# Side-chain choices in a minibinder against a YdhG-like domain-containing protein

Target, a YdhG-like domain-containing protein from Actinomycetota: MASGRTLGEKEVDDFLGAVPEPQQSTLRELRAMLKKILPDGEEKIHYGVPAIQINGKSIAGYASAKRHCSYYPHSGALLETLADSLTKYDYSKGTLHFPVDKCLPISLVRKLVKARLEQLGVN

Starting binder: QLLSDEEKKDRLEAAAEKYIPAFPAKYRPRLEEPFARYRRLRAEDESGEFTAEDAEPFIEFLFIVEDAPPSEPAREFKRRVAAVLAQRQ

Modelled complex:
């Protein structure tokens, strides 16, 4: 077991433990991708859902519903700038949906994270 | 101060009704879209439960508000909505 879990990591663990399958496994896959892409990222619960932050700014968040999982870019403008990469997905100005049992590909998650970091002026 | 599911829905709707008109005109259409989606969900809901589907439009709403210039209506809306969302699950 990894030592030294932060309070935010524990809160995200607890959140995910209450999510039904198959969504729980799918969200754990997304969480792992985000931690790989953002090794210095801080996990917390923000607006009632898991998020990963850099310098107190949310980079990405996620949750599930009955019939989908959601990726939250923490921006009302970001997803529109990536429309060419999102043609296979349902999305709105602030929410990207994906199947309960099929996680977003890591190449797309990298694009989403990179766009958010550029928006915030963080590299 | 635990809210019932119906109280959560009432507070979210009341916050949107009160504060959307107070935003600058160029932001109102962007804010009205997720609120309209929420009102359709609520109008068709017979369960009375506050679900993840009910919360999602307001999470999106908060992201749009964060893109707007800071204002007292934005700050107050965020405070009220975030308090309800913090009681999820």
């Amino acid at each position: 077991m990894a030592s030294g879990r932060t309070l935010g990591e524990k809160e995200v663990d607890d959140f995910l433990g209450a999510v039904p399958e198959p969504q729980q496994s799918t969200l754990r896959e997304l969480r792992a991708m985000l931690k790989k892409i953002l090794p210095d990222g801080e996990e917390k619960i923000h607006y009632g859902v898991p998020a990963i932050q850099i310098n107190g700014k949310s980079i990405a968040g996620y949750a599930s519903a009955k019939r989908h999982c959601s990726y939250y870019p923490h921006s009302g403008a970001l997803l529109e700038t990536l429309a060419d990469s999102l043609t296979k997905y349902d999305y709105s100005k602030g929410t990207l949906h994906f199947p309960v049992d099929k996680c977003l590909p890591i190449s797309l998650v990298r694009k989403l994270v990179k766009a958010r970091l550029e928006q915030l002026g963080v590299n | 101060q635990l809210l019932s599911d119906e109280e959560k829905k009432d507070r979210l709707e009341a916050a949107a009704e009160k504060y959307i008109p107070a935003f600058p005109a160029k932001y109102r259409p962007r804010l009205e879209e997720p609120f309209a989606r929420y009102r359709r969900l609520r109008a068709e809901d017979e369960s009375g439960e506050f679900t993840a589907e009910d919360a999602e439009p307001f999470i999106e709403f908060l992201f749009i508000v964060e893109d707007a210039p800071p204002s007292e209506p934005a700050r107050e809306f965020k405070r009220r909505v975030a308090a309800v969302l913090a009681q999820r699950q």

All structures and binding outcomes here were computed rather than measured.

## 1. Asp67His and Leu85Ile

In the Asp67His, Leu85Ile candidate, predicted recognition of the target was far poorer than in the running best, the starting binder. Binder Asp67, on helix 3, had hydrogen-bonded to the backbone of target Gly76 and Ala77, while Leu85, on helix 4, had rested against target Tyr47. The candidate could not be placed reliably, leaving the cause unclear, and neither mutation was kept.

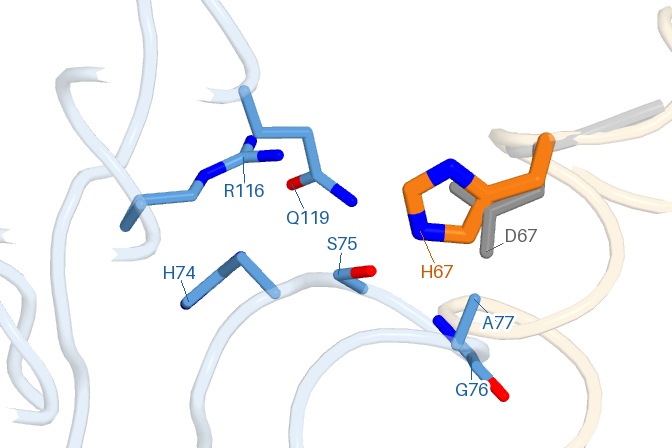
Asp67His overlaid on the earlier pose near target Gly76 and Ala77, with the old side chain gray, the new one orange and target residues blue. Here and below, any dashes link polar atoms that lie close in one sampled model; some don't hold up in repeat predictions, and the text doesn't count them.

## 2. Glu56Leu and Leu62Val

The binder with Glu56Leu and Leu62Val was predicted to underperform the running best badly. On helix 3, Glu56 had hydrogen-bonded to target His68, Ser70, Tyr72 and His97, and Leu62 had touched target Tyr47. No dependable complex emerged. A leucine side chain cannot form hydrogen bonds, a plausible cause, although the shorter valine may also have contributed.

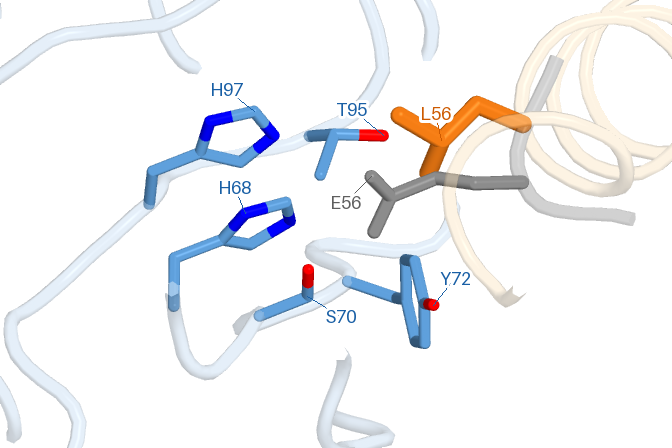
Glu56Leu among target His68, Ser70, Tyr72 and His97.

## 3. Glu53Met and Leu62Phe

The mutations were Glu53Met and Leu62Phe, and the modelled hold on the target became much looser. Binder Glu53, on helix 3, had contacted target Ala65 and hydrogen-bonded to the backbone of target Lys66. Methionine could not supply that bond, and phenylalanine may have crowded target Tyr47, but the binder's placement was too uncertain to check either idea.

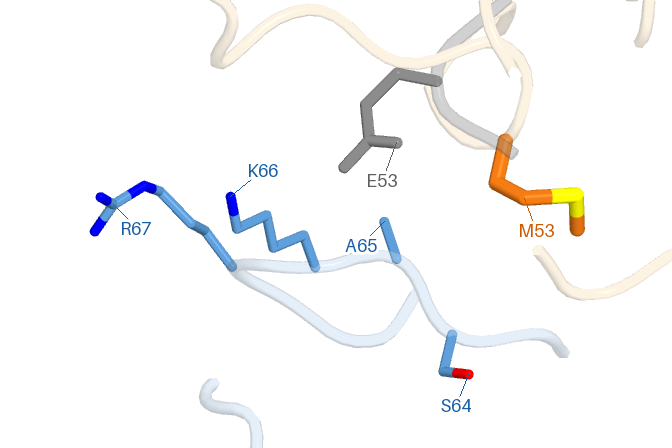
Glu53Met beside target Ala65 and Lys66.

## 4. Arg30Lys and Glu60His

The binder was altered by Arg30Lys and Glu60His, and its predicted grip was greatly loosened. Arg30, on helix 2, had only grazed target Gly76 and Lys93. Glu60, on helix 3, had hydrogen-bonded to target Ser92 and lain against Gly94. Histidine was the larger chemical change, but without a trustworthy bound structure neither mutation could be singled out.

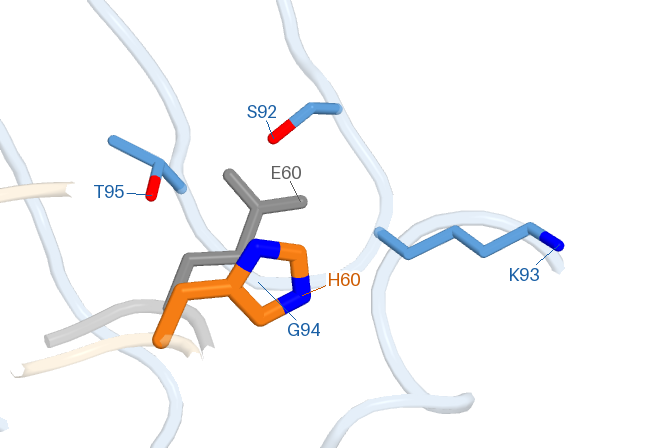
Glu60His beside target Ser92, Lys93 and Gly94.

## 5. Ala82Leu and Arg88Gln

In the Ala82Leu, Arg88Gln candidate, computed recognition was poorer than in the running best. Leu82, on binder helix 4, met target Tyr47 as alanine had. The binder's loop residue Arg88 had brushed target Gly48 and Val49, whereas glutamine found no lasting partner. Contacts also appeared elsewhere, including binder Ile59 with target Val49, so the interface did not readily explain the decline.

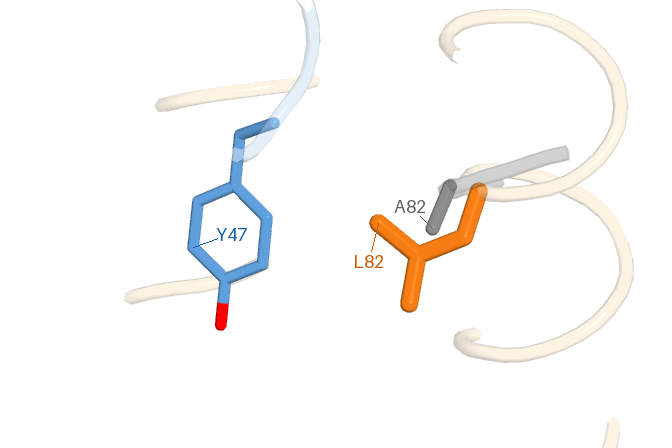
Ala82Leu next to target Tyr47.

## 6. Glu33Leu and Leu85Phe

The binder with Glu33Leu and Leu85Phe was expected to bind less well than the running best. Position 33, on helix 2, lost a marginal contact with target Lys93. Phe85 still lay against target Tyr47, but binder Ala82 no longer did, and binder Asp67 lost its bond to target Gly76. The bulkier ring may have nudged the partners out of alignment.

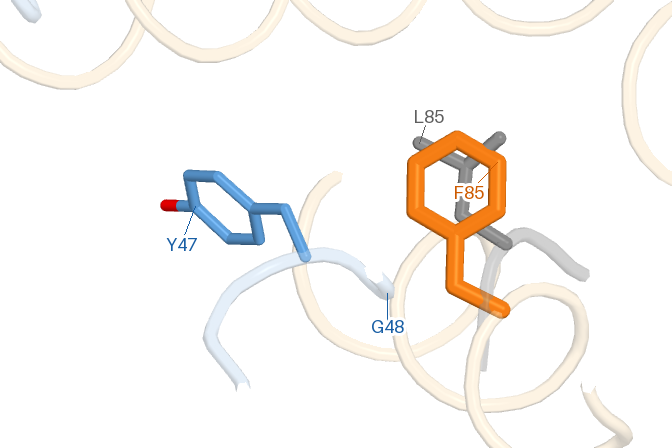
Leu85Phe near target Tyr47 and Gly48.

## 7. Arg30Pro and Glu56Pro

With Arg30Pro and Glu56Pro, the predicted hold was far looser. Binder Arg30 had been peripheral, but Glu56 had bonded to target Ser70, Tyr72 and His97 on the strands, and to nearby His68. No credible binding arrangement was found. Proline lacks both a carboxylate and a backbone amide hydrogen, so it probably removed that network and may have distorted helices 2 and 3.

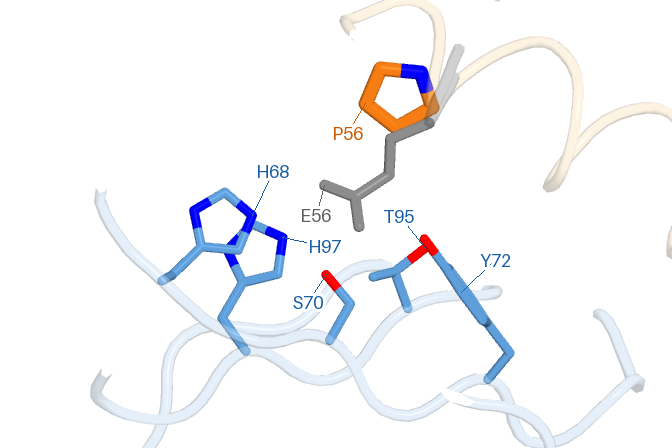
Glu56Pro with target His68, Ser70, Tyr72 and His97.

## 8. Glu60Tyr and Asp67Glu

Altering the binder by Glu60Tyr and Asp67Glu tightened its predicted grip. Position 60 gave up its hydrogen bond to target Ser92 and spread across target Gly76, Lys93 and Gly94. Glycines leave the backbone exposed, which may suit a flat ring. Binder Glu67 lost aspartate's backbone bonds, and Glu56 lost its bond to target His68, so those interactions appeared dispensable here. Tyrosine's contribution was not isolated, and both mutations entered the new running best.

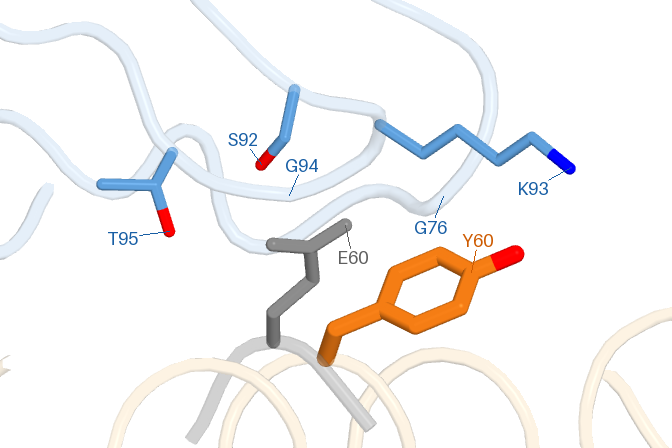
Glu60Tyr beside target Gly76, Ser92, Lys93 and Gly94.

## 9. Tyr60Asn and Lys78Val

In the Tyr60Asn, Lys78Val candidate, modelled recognition fell below that of the running best. Binder Asn60 still touched target Gly94 and hydrogen-bonded to Thr95, but no longer reached Gly76 or Lys93. On helix 4, position 78 lost a faint contact with target Tyr47. The new polar bond may have been a poor exchange for the ring's broad surface.

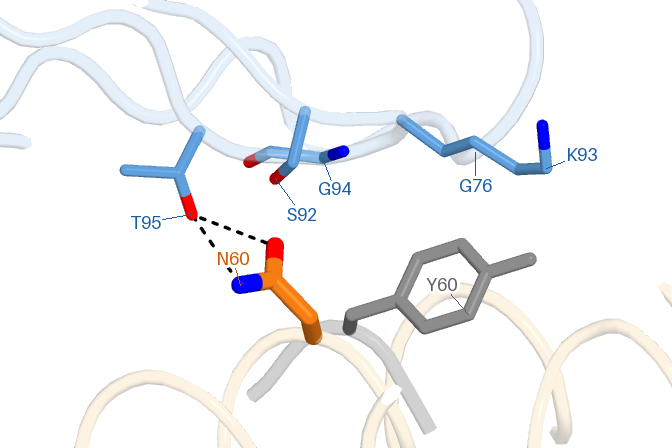
Tyr60Asn with target Gly76, Lys93, Gly94 and Thr95.

## 10. Tyr60Leu and Phe63Tyr

The binder with Tyr60Leu and Phe63Tyr fell far short of the running best in predicted binding. Leu60 retained only target Gly94. On helix 3, Phe63 had nestled against target Tyr47, His74, Ser75 and Gly94. Tyrosine gained contact with target Tyr72 and a hydrogen bond to His74, but left Ser75 and Gly94. Its hydroxyl may have displaced the ring, compounding the reduced coverage at position 60.

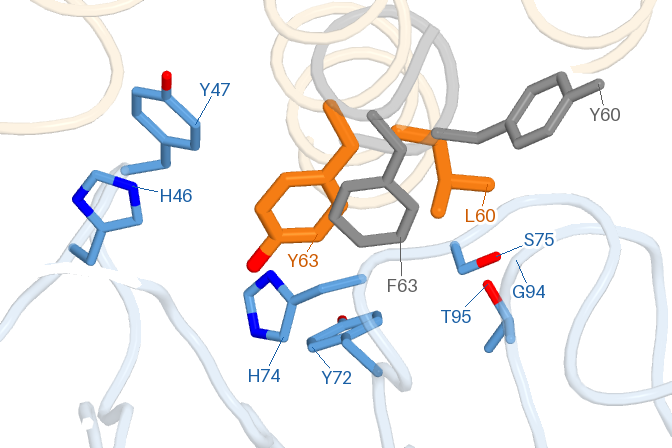
Phe63Tyr and Tyr60Leu among target Tyr47, Tyr72, His74 and Gly94.

## 11. Glu49Trp and Phe63Met

The mutations were Glu49Trp and Phe63Met, and the computed effect was a much looser hold. Glu49, in a binder loop, had formed a salt bridge with target Lys66, and tryptophan offered no stable contact in return. Met63 kept target His74 and Ser75 but lost Tyr47 and Gly94. The missing charge pair, the missing ring or both could have been responsible.

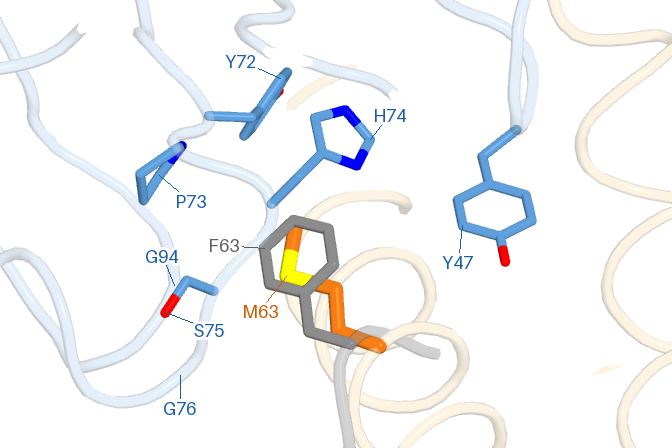
Phe63Met with target Tyr47, His74, Ser75 and Gly94.

## 12. Thr51Arg and Glu66Gln

The binder received Thr51Arg and Glu66Gln, and its predicted grip slackened sharply. Its loop residue Thr51 had made no persistent contact, while Glu66, on helix 3, had both touched and hydrogen-bonded to target Tyr47. Neutral glutamine might accept that bond less effectively, or arginine might disturb the loop. The complex was too uncertain to tell.

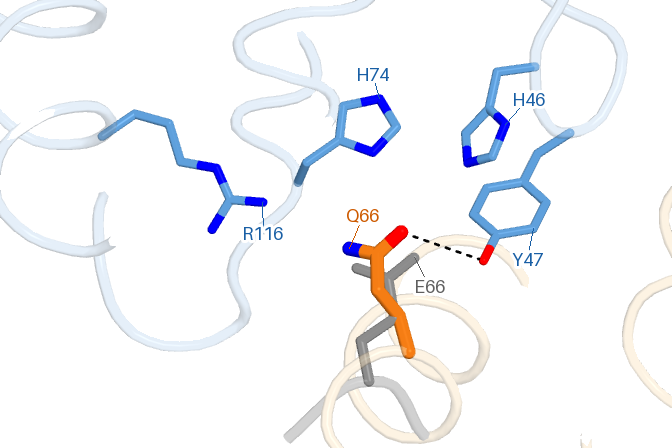
Glu66Gln near target His46, Tyr47, His74 and Arg116.

## 13. Ala52Asp and Phe63Asn

In the Ala52Asp, Phe63Asn candidate, expected recognition was far poorer than in the running best. Ala52, on binder helix 3, had sat against target Ala65, and Phe63 had bridged the target loops bearing Tyr47, His74 and Gly94. No reliable placement was obtained. Asparagine was probably too small and polar for that space, and aspartate may have carried a penalty for burying charge.

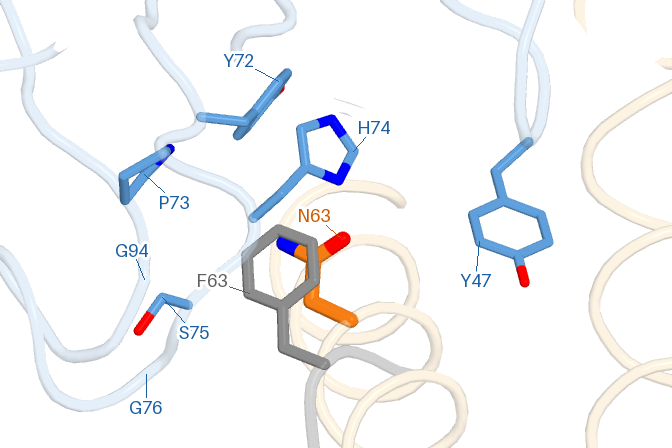
Phe63Asn amid target Tyr47, Tyr72, His74 and Gly94.

## 14. Arg30Asp and Ala52Gln

The binder with Arg30Asp and Ala52Gln was predicted to outbind the running best. Arg30 had merely skimmed target Gly76, whereas Asp30 formed a salt bridge with target Lys93. Gln52 traded alanine's contact with target Ala65 for Ala63 and Ser64, and hydrogen-bonded to target Tyr72. Complementary charge and a longer polar side chain could each have helped. Both mutations were carried forward alongside Tyr60 and Glu67.

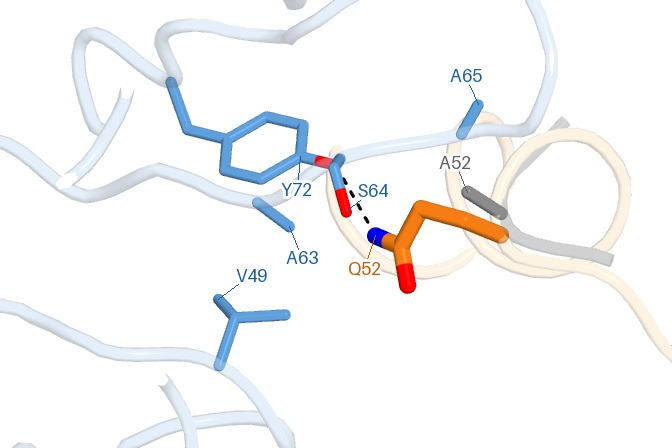
Ala52Gln beside target Ala63, Ser64, Ala65 and Tyr72.

## 15. Asp30Gln and Tyr60Glu

With Asp30Gln and Tyr60Glu, the modelled hold was looser than that of the running best. Binder Gln30 lost the salt bridge to target Lys93. Glu60 regained the bond to target Ser92 and still touched Lys93 and Gly94, but not Gly76. Hydrogen bonds gained here and elsewhere apparently did not make up for the combined loss of charge pair and ring.

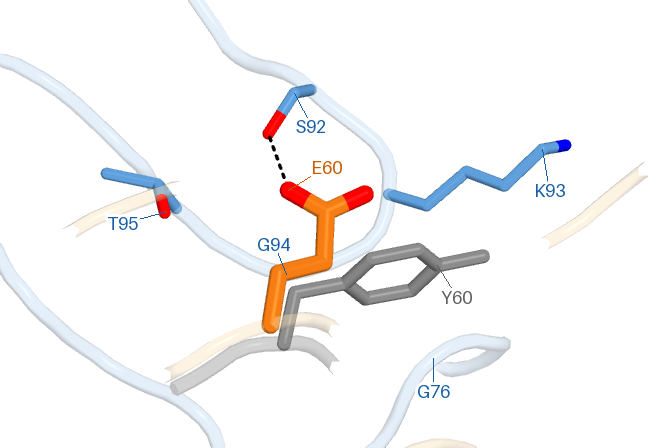
Tyr60Glu near target Gly76, Ser92, Lys93 and Gly94.

## 16. Leu62Val and Arg88Lys

Altering the binder by Leu62Val and Arg88Lys loosened its predicted grip. In the running best, Arg88 lay against target Gly48 and bonded to its backbone, while the shorter lysine did neither. Val62 still met target Tyr47, and binder Val81 and Ala82 joined it, but binder Phe63 lost its contact with that ring and Glu66 its hydrogen bond. The packing there may have rearranged unfavorably.

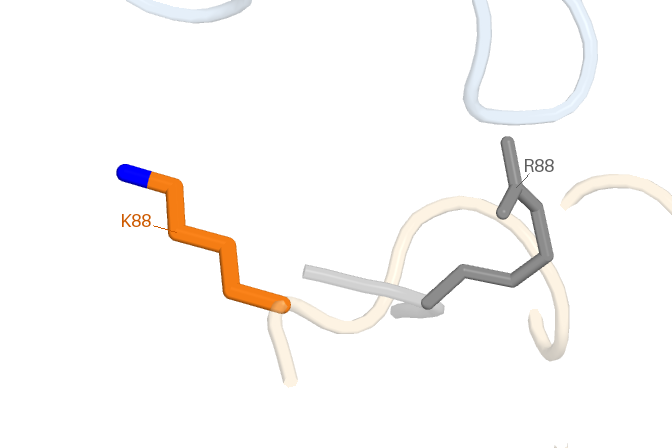
Arg88Lys, with the old binder overlaid on the new pose and no target residue near enough to draw.

## 17. Tyr60Trp and Phe63Leu

In the Tyr60Trp, Phe63Leu candidate, predicted recognition was far poorer than in the running best. Binder Trp60 kept tyrosine's partners and added target Ser75. Leu63 retained target Tyr47 and His74 but lost Tyr72, Ser75 and Gly94. An underfilled site at position 63 was a plausible cause, although tryptophan's bulk could also have carried a cost.

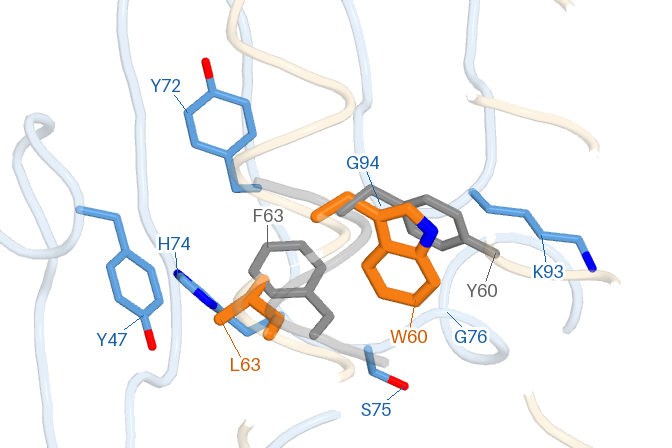
Phe63Leu and Tyr60Trp among target Tyr47, Tyr72, His74, Ser75 and Gly94.

## The overall best and what the target wanted

Candidate 14, carrying Arg30Asp, Ala52Gln, Glu60Tyr and Asp67Glu, was best overall, with predicted binding far better than that of the starting binder.

Final binder: QLLSDEEKKDRLEAAAEKYIPAFPAKYRPDLEEPFARYRRLRAEDESGEFTQEDAEPFIYFLFIVEEAPPSEPAREFKRRVAAVLAQRQ

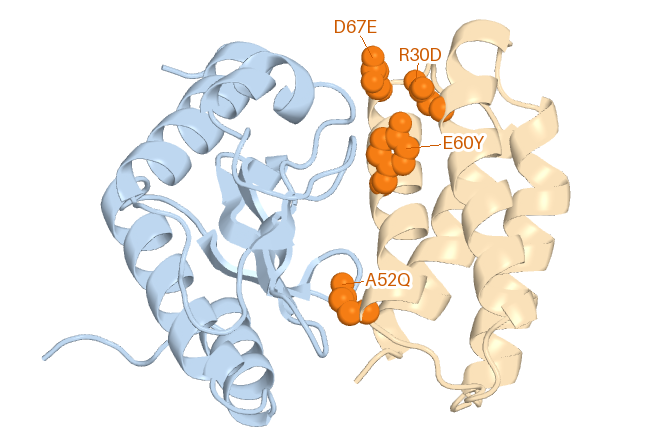
The final complex, with the target pale blue, the binder pale orange and side chains that differ from the start as orange spheres.

The predictions favored an interface carried by binder helix 3. Its polar end placed Glu56 against target Ser70, Tyr72 and His97, with the neutral amide of Gln52 also bonding to Tyr72. Further along, binder Ile59 covered target Tyr72, Tyr60 lay over target Gly76, Lys93 and Gly94, and Phe63 reached from target Tyr47 to Gly94. Binder Leu62, Glu66 and Leu85 surrounded target Tyr47. At the edges, the favored residues were an acid at position 30, facing target Lys93, and arginine at 88, reaching the backbone of target Gly48.

The predictions disfavored candidates that replaced binder Phe63, removed the acids at 49, 53, 56 or 66, exchanged Tyr60 once it was present, or resized the hydrophobic side chains around target Tyr47. Because the mutations came in pairs, each single-position preference remained an inference.